User: The target is a phytoene synthase from Asticcacaulis: MTDIDTETVPRDEIVRLSANFIDDVQKREQVLAIFAFIELLRDVPARVSEPLLGDIRYTWWLEAIEEIAAGGKVRYHPLSAALEPLIREQGLDAEAFRTAIEAHRVLLDGKLSMRDALTVADHGAVLLIRQAARLLDAKADSETLAAPARFQALAALKAARLLRDEEAGEAEYRHLYREARAALKRVPTALLPLVLPSALAGDVWFGRTRGAFSVRARLLWAFVSGRI

The starting design is an 86-residue minibinder: GLTKEERQQALRLAYQIYREKLAANPDYGTGKYEENPPEQQSSYALFAGEPVDPAELDRLLRQYAEAPGDSAPQRRLRALLAKKDR

Where do they meet?

Expert: The site spans the target's Arg47 to Glu67, mostly helical, and its Lys73 to Pro78, mostly loop. All structures and outcomes here are computed, not measured. Each mutant is compared with the template, the best design so far.

User: What is the net effect of Arg12Tyr/Thr30Ile/Glu50Gln?

Expert: A large predicted loss in binding. Tyr12 rests against target Leu52 as arginine did, and Gln50 turns a like-charge pairing with target Glu7 into a hydrogen bond. However, Ile30 only grazes target Lys73, and binder Gln8 loses its hydrogen bond to target Glu50. These mixed changes do not explain so large a drop.

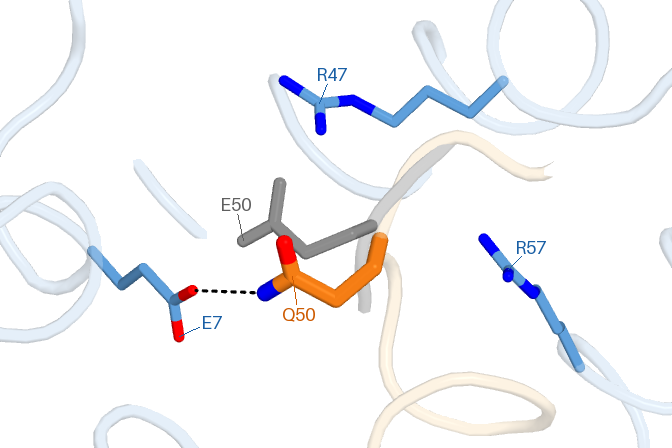
Glu50Gln beside target Glu7, Arg47 and Arg57, with the old side chain gray, the new one orange and target residues blue. These views use one predicted model apiece and draw its polar contacts as dashes; the text follows the consensus of the predictions, so the two can differ.

User: What consequence does Thr30Ser/Ala48Gly/Pro51Asp have?

Expert: Predicted binding becomes weaker. Asp51 forms a salt bridge with target Arg47, where proline packed, and Gly48 keeps the backbone bond to target His77. But Ser30 leaves target Lys73, and binder Gly49 loses its backbone bond to target Arg57. Glycine and the loss of proline may loosen this stretch.

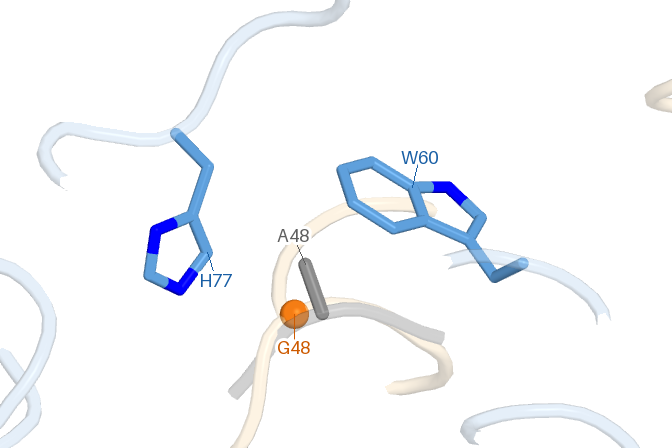
Ala48Gly with target Trp60 and His77.

User: How would you categorise Asn25Tyr/Thr30Tyr/Pro51Gln?

Expert: Affinity-neutral, as modelled. Both new loop tyrosines give up their predecessors' hold on target Lys73, while Gln51 still lies against target Arg47 and adds a hydrogen bond to the backbone of target Ala46. The changes may offset each other.

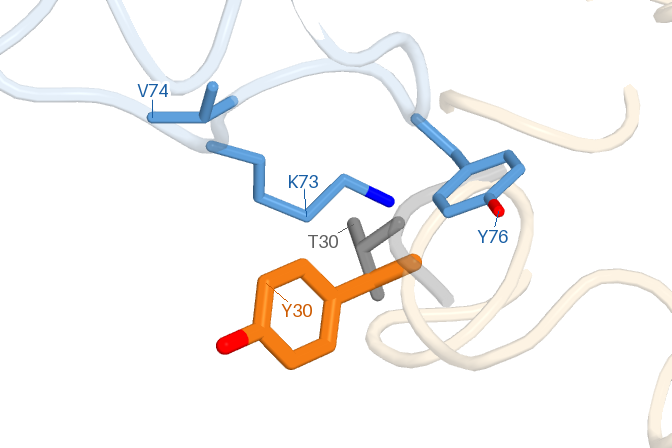
Thr30Tyr near target Lys73, Val74 and Tyr76.

User: Does Arg19Val/Tyr28Met make the binder less effective?

Expert: Yes, far less effective in the prediction. On the first helix, short, uncharged Val19 cannot keep arginine's salt bridge to target Glu63. Met28 trades a backbone bond to target Lys73 for packing against target Tyr76, and binder Gly29 loses its backbone pairing with that tyrosine. Either edit could be responsible.

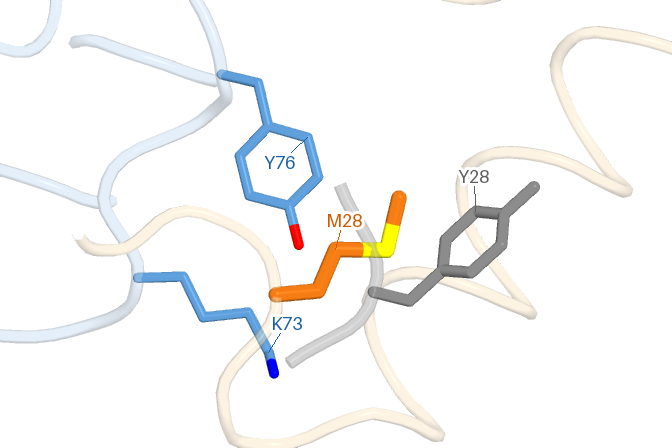
Tyr28Met with target Lys73 and Tyr76.

User: Does Tyr33Pro/Pro54Asn favour or disfavour binding?

Expert: It favours predicted binding, and this mutant becomes the template. Pro33 settles against target Tyr76, whereas the old loop tyrosine had no lasting contact. Asn54, in the third helix, touches target Ser49 less than proline did, but binder Lys4 and Leu57 now reach target Glu50, by a salt bridge and packing respectively. A proline ring suits an aromatic face, though the two edits cannot be separated.

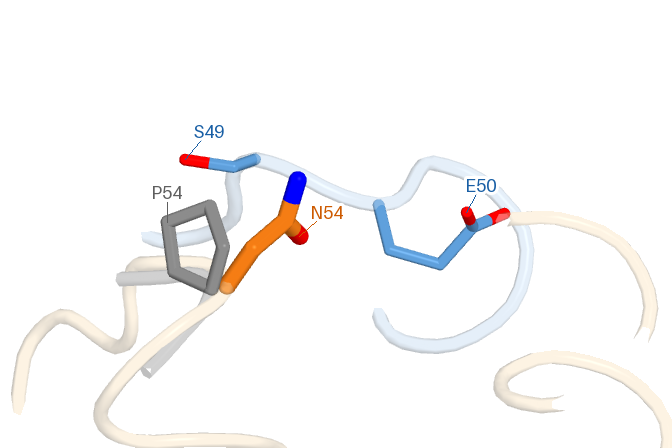
Pro54Asn beside target Ser49 and Glu50.

User: What is the net effect of Lys4Glu/Tyr15Gln/Glu50Asp?

Expert: A large net loss in computed binding. Binder Tyr15 lay against target Ile56, Trp60 and Glu63 and hydrogen-bonded to Glu63 and Arg75; glutamine keeps only the Ile56 contact. Glu4 replaces the salt bridge to target Glu50 with like charges, and Asp50 remains near the acidic target Glu7. Lost packing and repulsion probably both contribute.

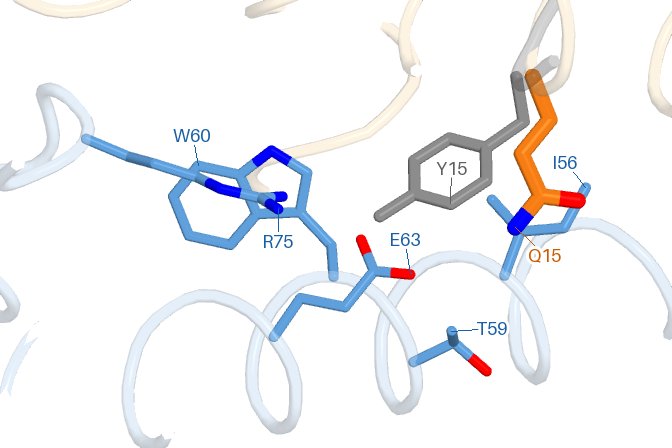
Tyr15Gln among target Ile56, Thr59, Trp60, Glu63 and Arg75.

User: What does Arg19Gln/Leu22Asp/Leu57Phe do to binding?

Expert: It is predicted to become much weaker. Gln19 reduces the salt bridge with target Glu63 to a hydrogen bond. Asp22 replaces leucine's packing on target Lys73 and Arg75 with salt bridges, but sits close to the acidic target Glu67. Phe57 loses leucine's contact with target Glu50, and binder Val52 loses its backbone pairing with target Arg47 and Ser49. The new salt bridges apparently cannot compensate.

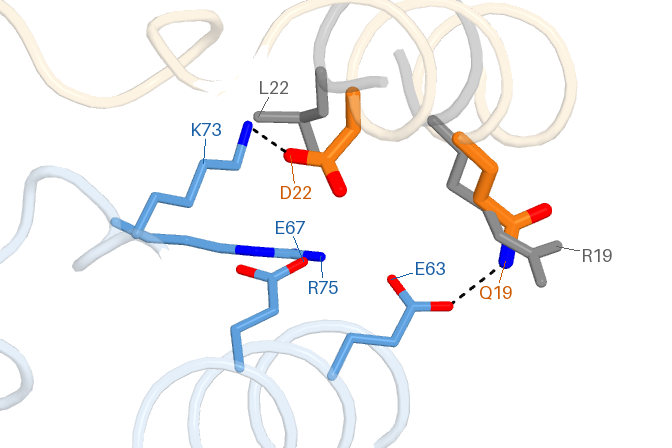
Leu22Asp and Arg19Gln with target Glu63, Glu67, Lys73 and Arg75.

User: Which category fits Asn54Asp/Arg76Glu?

Expert: Affinity-neutral, by prediction. Asp54 hydrogen-bonds to target Ser49, which asparagine only brushed, while binder position 76, in the fourth helix, has no steady contact with either charge. The added bonds bring no evident benefit, so the template stays.

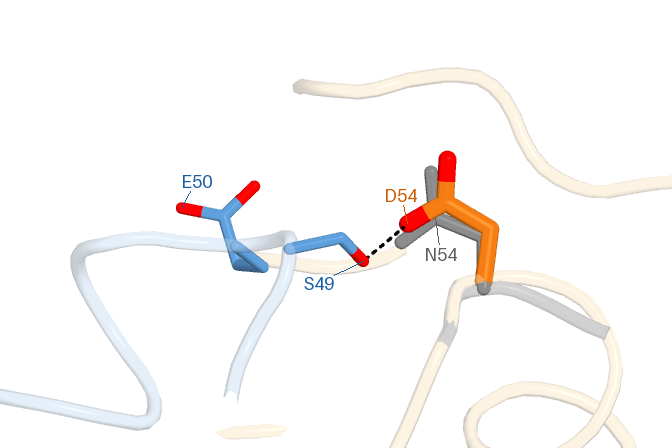
Asn54Asp beside target Ser49 and Glu50.

User: Is the binder less effective with Tyr15Asn/Leu22Tyr/Gly29Phe?

Expert: Yes, it is expected to bind less well. Asn15 keeps only target Ile56 of the tyrosine's partners, and binder Tyr18 loses target Trp60. Tyr22 gains a hydrogen bond to target Glu67, and Phe29 adds packing against target Trp60 and Arg75. The new rings seem unable to replace what Tyr15 supplied.

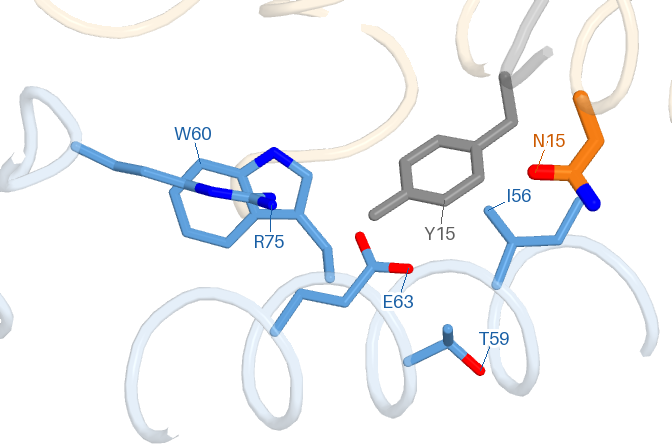
Tyr15Asn among target Ile56, Thr59, Trp60, Glu63 and Arg75.

User: Is Leu22Arg/Gly29Ser/Glu50Pro favourable or unfavourable?

Expert: Favourable for modelled binding, and it becomes the template. Arg22 gives up leucine's contacts with target Lys73 but forms a salt bridge with target Glu67, still lying along target Arg75 despite their like charges. Binder Pro26 and Asp27 engage Lys73 instead. Ser29 keeps the backbone pairing with target Tyr76, and Pro50 keeps the backbone bond to target Arg57 while removing an acid near target Glu7. Better charge matching may help, although the earlier mutant containing Glu50Gln also removed that acid and fared much worse.

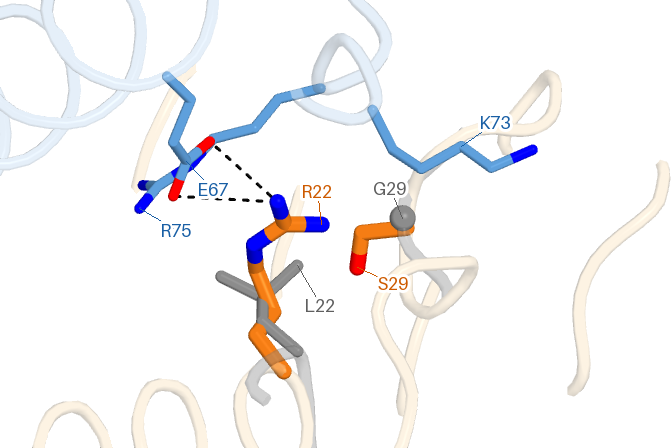
Leu22Arg and Gly29Ser with target Glu67, Lys73 and Arg75.

User: What is the net result of Ser29Leu/Tyr44Met/Leu46Asp?

Expert: A large predicted loss, with no reliable placement of the binder, so the new contacts are unknown. In the template, Ser29 pairs with the backbone of target Tyr76, Tyr44 lies against target Tyr76 and His77, and the Leu46 backbone bonds to target Arg57. Disturbing these together may remove too much support.

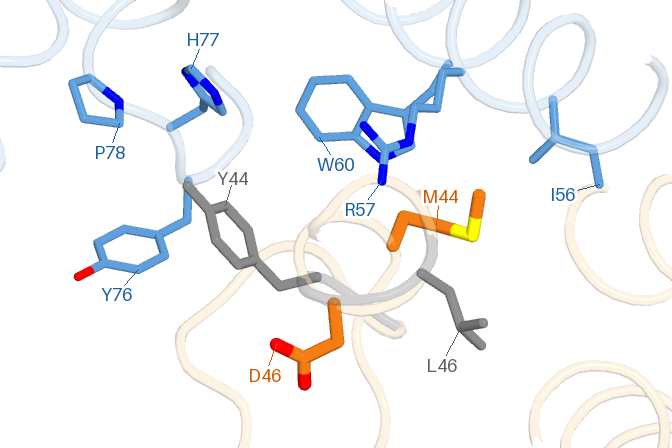
Tyr44Met and Leu46Asp with target Ile56, Arg57, Trp60, Tyr76, His77 and Pro78.

User: What follows from Tyr44Leu/Gly49Ala?

Expert: Computed binding becomes much weaker. Leu44, in the second helix, loses tyrosine's contacts with target Tyr76 and His77, while Ala49 retains the backbone bond to target Arg57. Binder Tyr15 also loses target Trp60 and Arg75. Position 44 may need its aromatic ring, though the added methyl at 49 could also strain the loop.

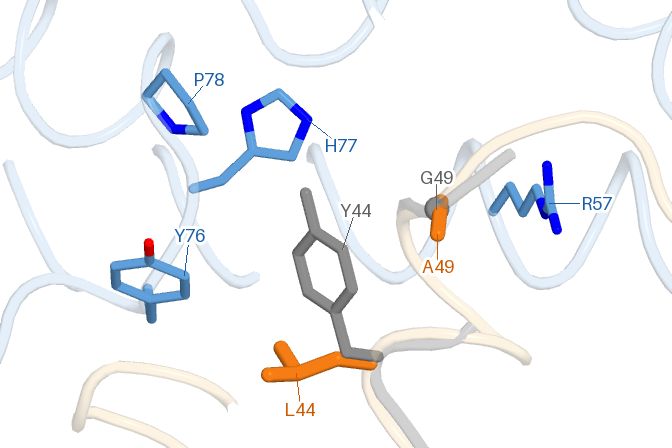
Tyr44Leu and Gly49Ala with target Arg57, Tyr76, His77 and Pro78.

User: How would you classify Gly31Lys/Val52Ile/Tyr64Phe?

Expert: As affinity-neutral in the prediction. Ile52 keeps valine's packing on target Leu53 and its backbone pairing with target Arg47, though not with Ser49. Binder position 31 only skims target Tyr76 before and after, and 64 has no steady contact. A similar branched side chain seems acceptable at 52.

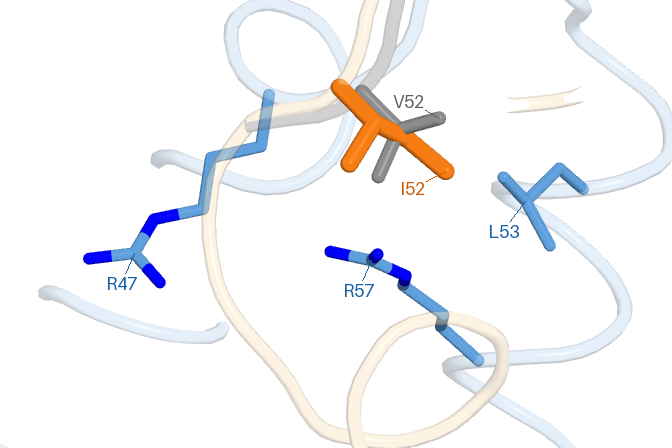
Val52Ile with target Arg47, Leu53 and Arg57.

User: Does Gly31Lys/Glu39Asp/Ala79Glu make the binder less effective?

Expert: No, it is predicted to be about equally effective. Lys31 again just brushes target Tyr76, and binder positions 39 and 79 make no lasting contact before or after, which probably explains the tolerance.

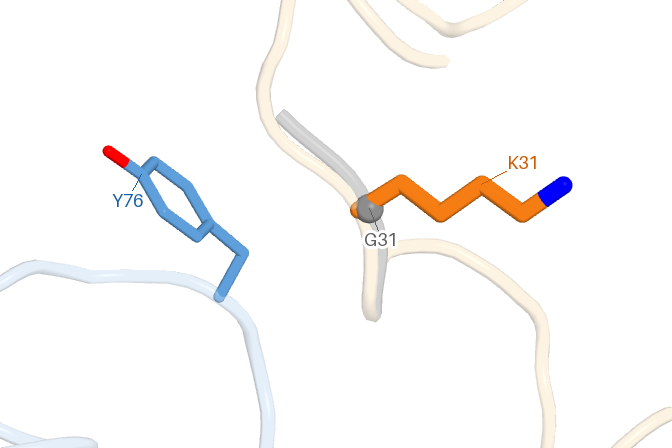
Gly31Lys near target Tyr76.

User: Does Gln8Arg/Phe47Val favour or disfavour binding?

Expert: It strongly disfavours predicted binding, and the binder shifts on the target. Val47 loses phenylalanine's packing against target Ile56 and Trp60, probably being too small to reach. Arg8 loses glutamine's hydrogen bond to target Glu50 and hardly touches it, despite the opposite charge. Binder Lys4 and Tyr15 also let go of target Glu50 and Glu63, respectively.

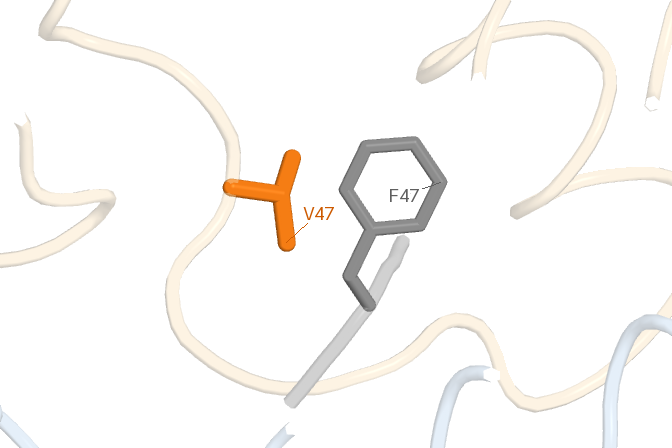
Phe47Val, with the old binder laid onto the new pose and no target residue close enough to be drawn.

User: Which design is best overall, and what does this target want?

Expert: The best carries Leu22Arg/Gly29Ser/Tyr33Pro/Glu50Pro/Pro54Asn: GLTKEERQQALRLAYQIYREKRAANPDYSTGKPEENPPEQQSSYALFAGPPVDNAELDRLLRQYAEAPGDSAPQRRLRALLAKKDR

Its predicted binding is far better than the starting design's, with a confidently modelled interface.

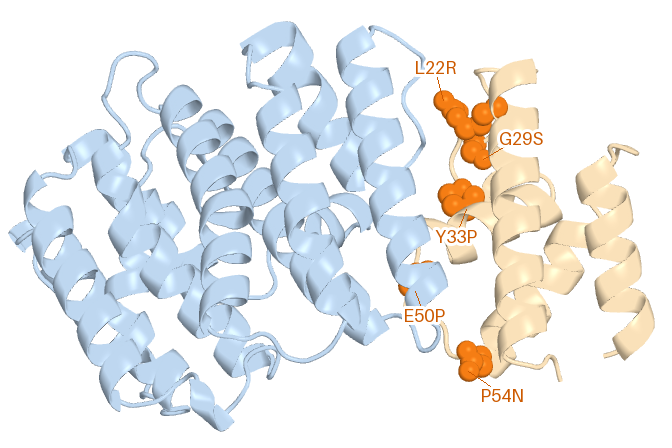
The whole final complex, target pale blue and binder pale orange, with side chains that differ from the start as orange spheres.

Edits always came in groups, so preferences at single positions are inferences. The predictions favour aromatic binder residues at the centre: Tyr15 and Phe47 over target Ile56 and Trp60, Tyr18 against Trp60, and Tyr44 against target Tyr76 and His77. Binder Pro33 adds packing on Tyr76, while Leu11 and Val52 cover target Leu53.

Around that core they favour matched charges: binder Lys4, Arg19 and Arg22 facing target Glu50, Glu63 and Glu67, and binder Asp27 facing target Lys73. Binder Gln8 supplies a neutral hydrogen bond to target Glu50. Backbone bonds matter to the modelled fit too, from binder 45, 46, 49 and 50 to target Arg57, from 29 to target Tyr76, and from 52 to target Arg47.

They disfavour mutants that replace the binder's aromatic rings at 15, 44 or 47, remove its positive charge at 19, or put acids at 4 or 22. Binder positions 31, 39, 64, 76 and 79 tolerate the changes tried, with no predicted gain.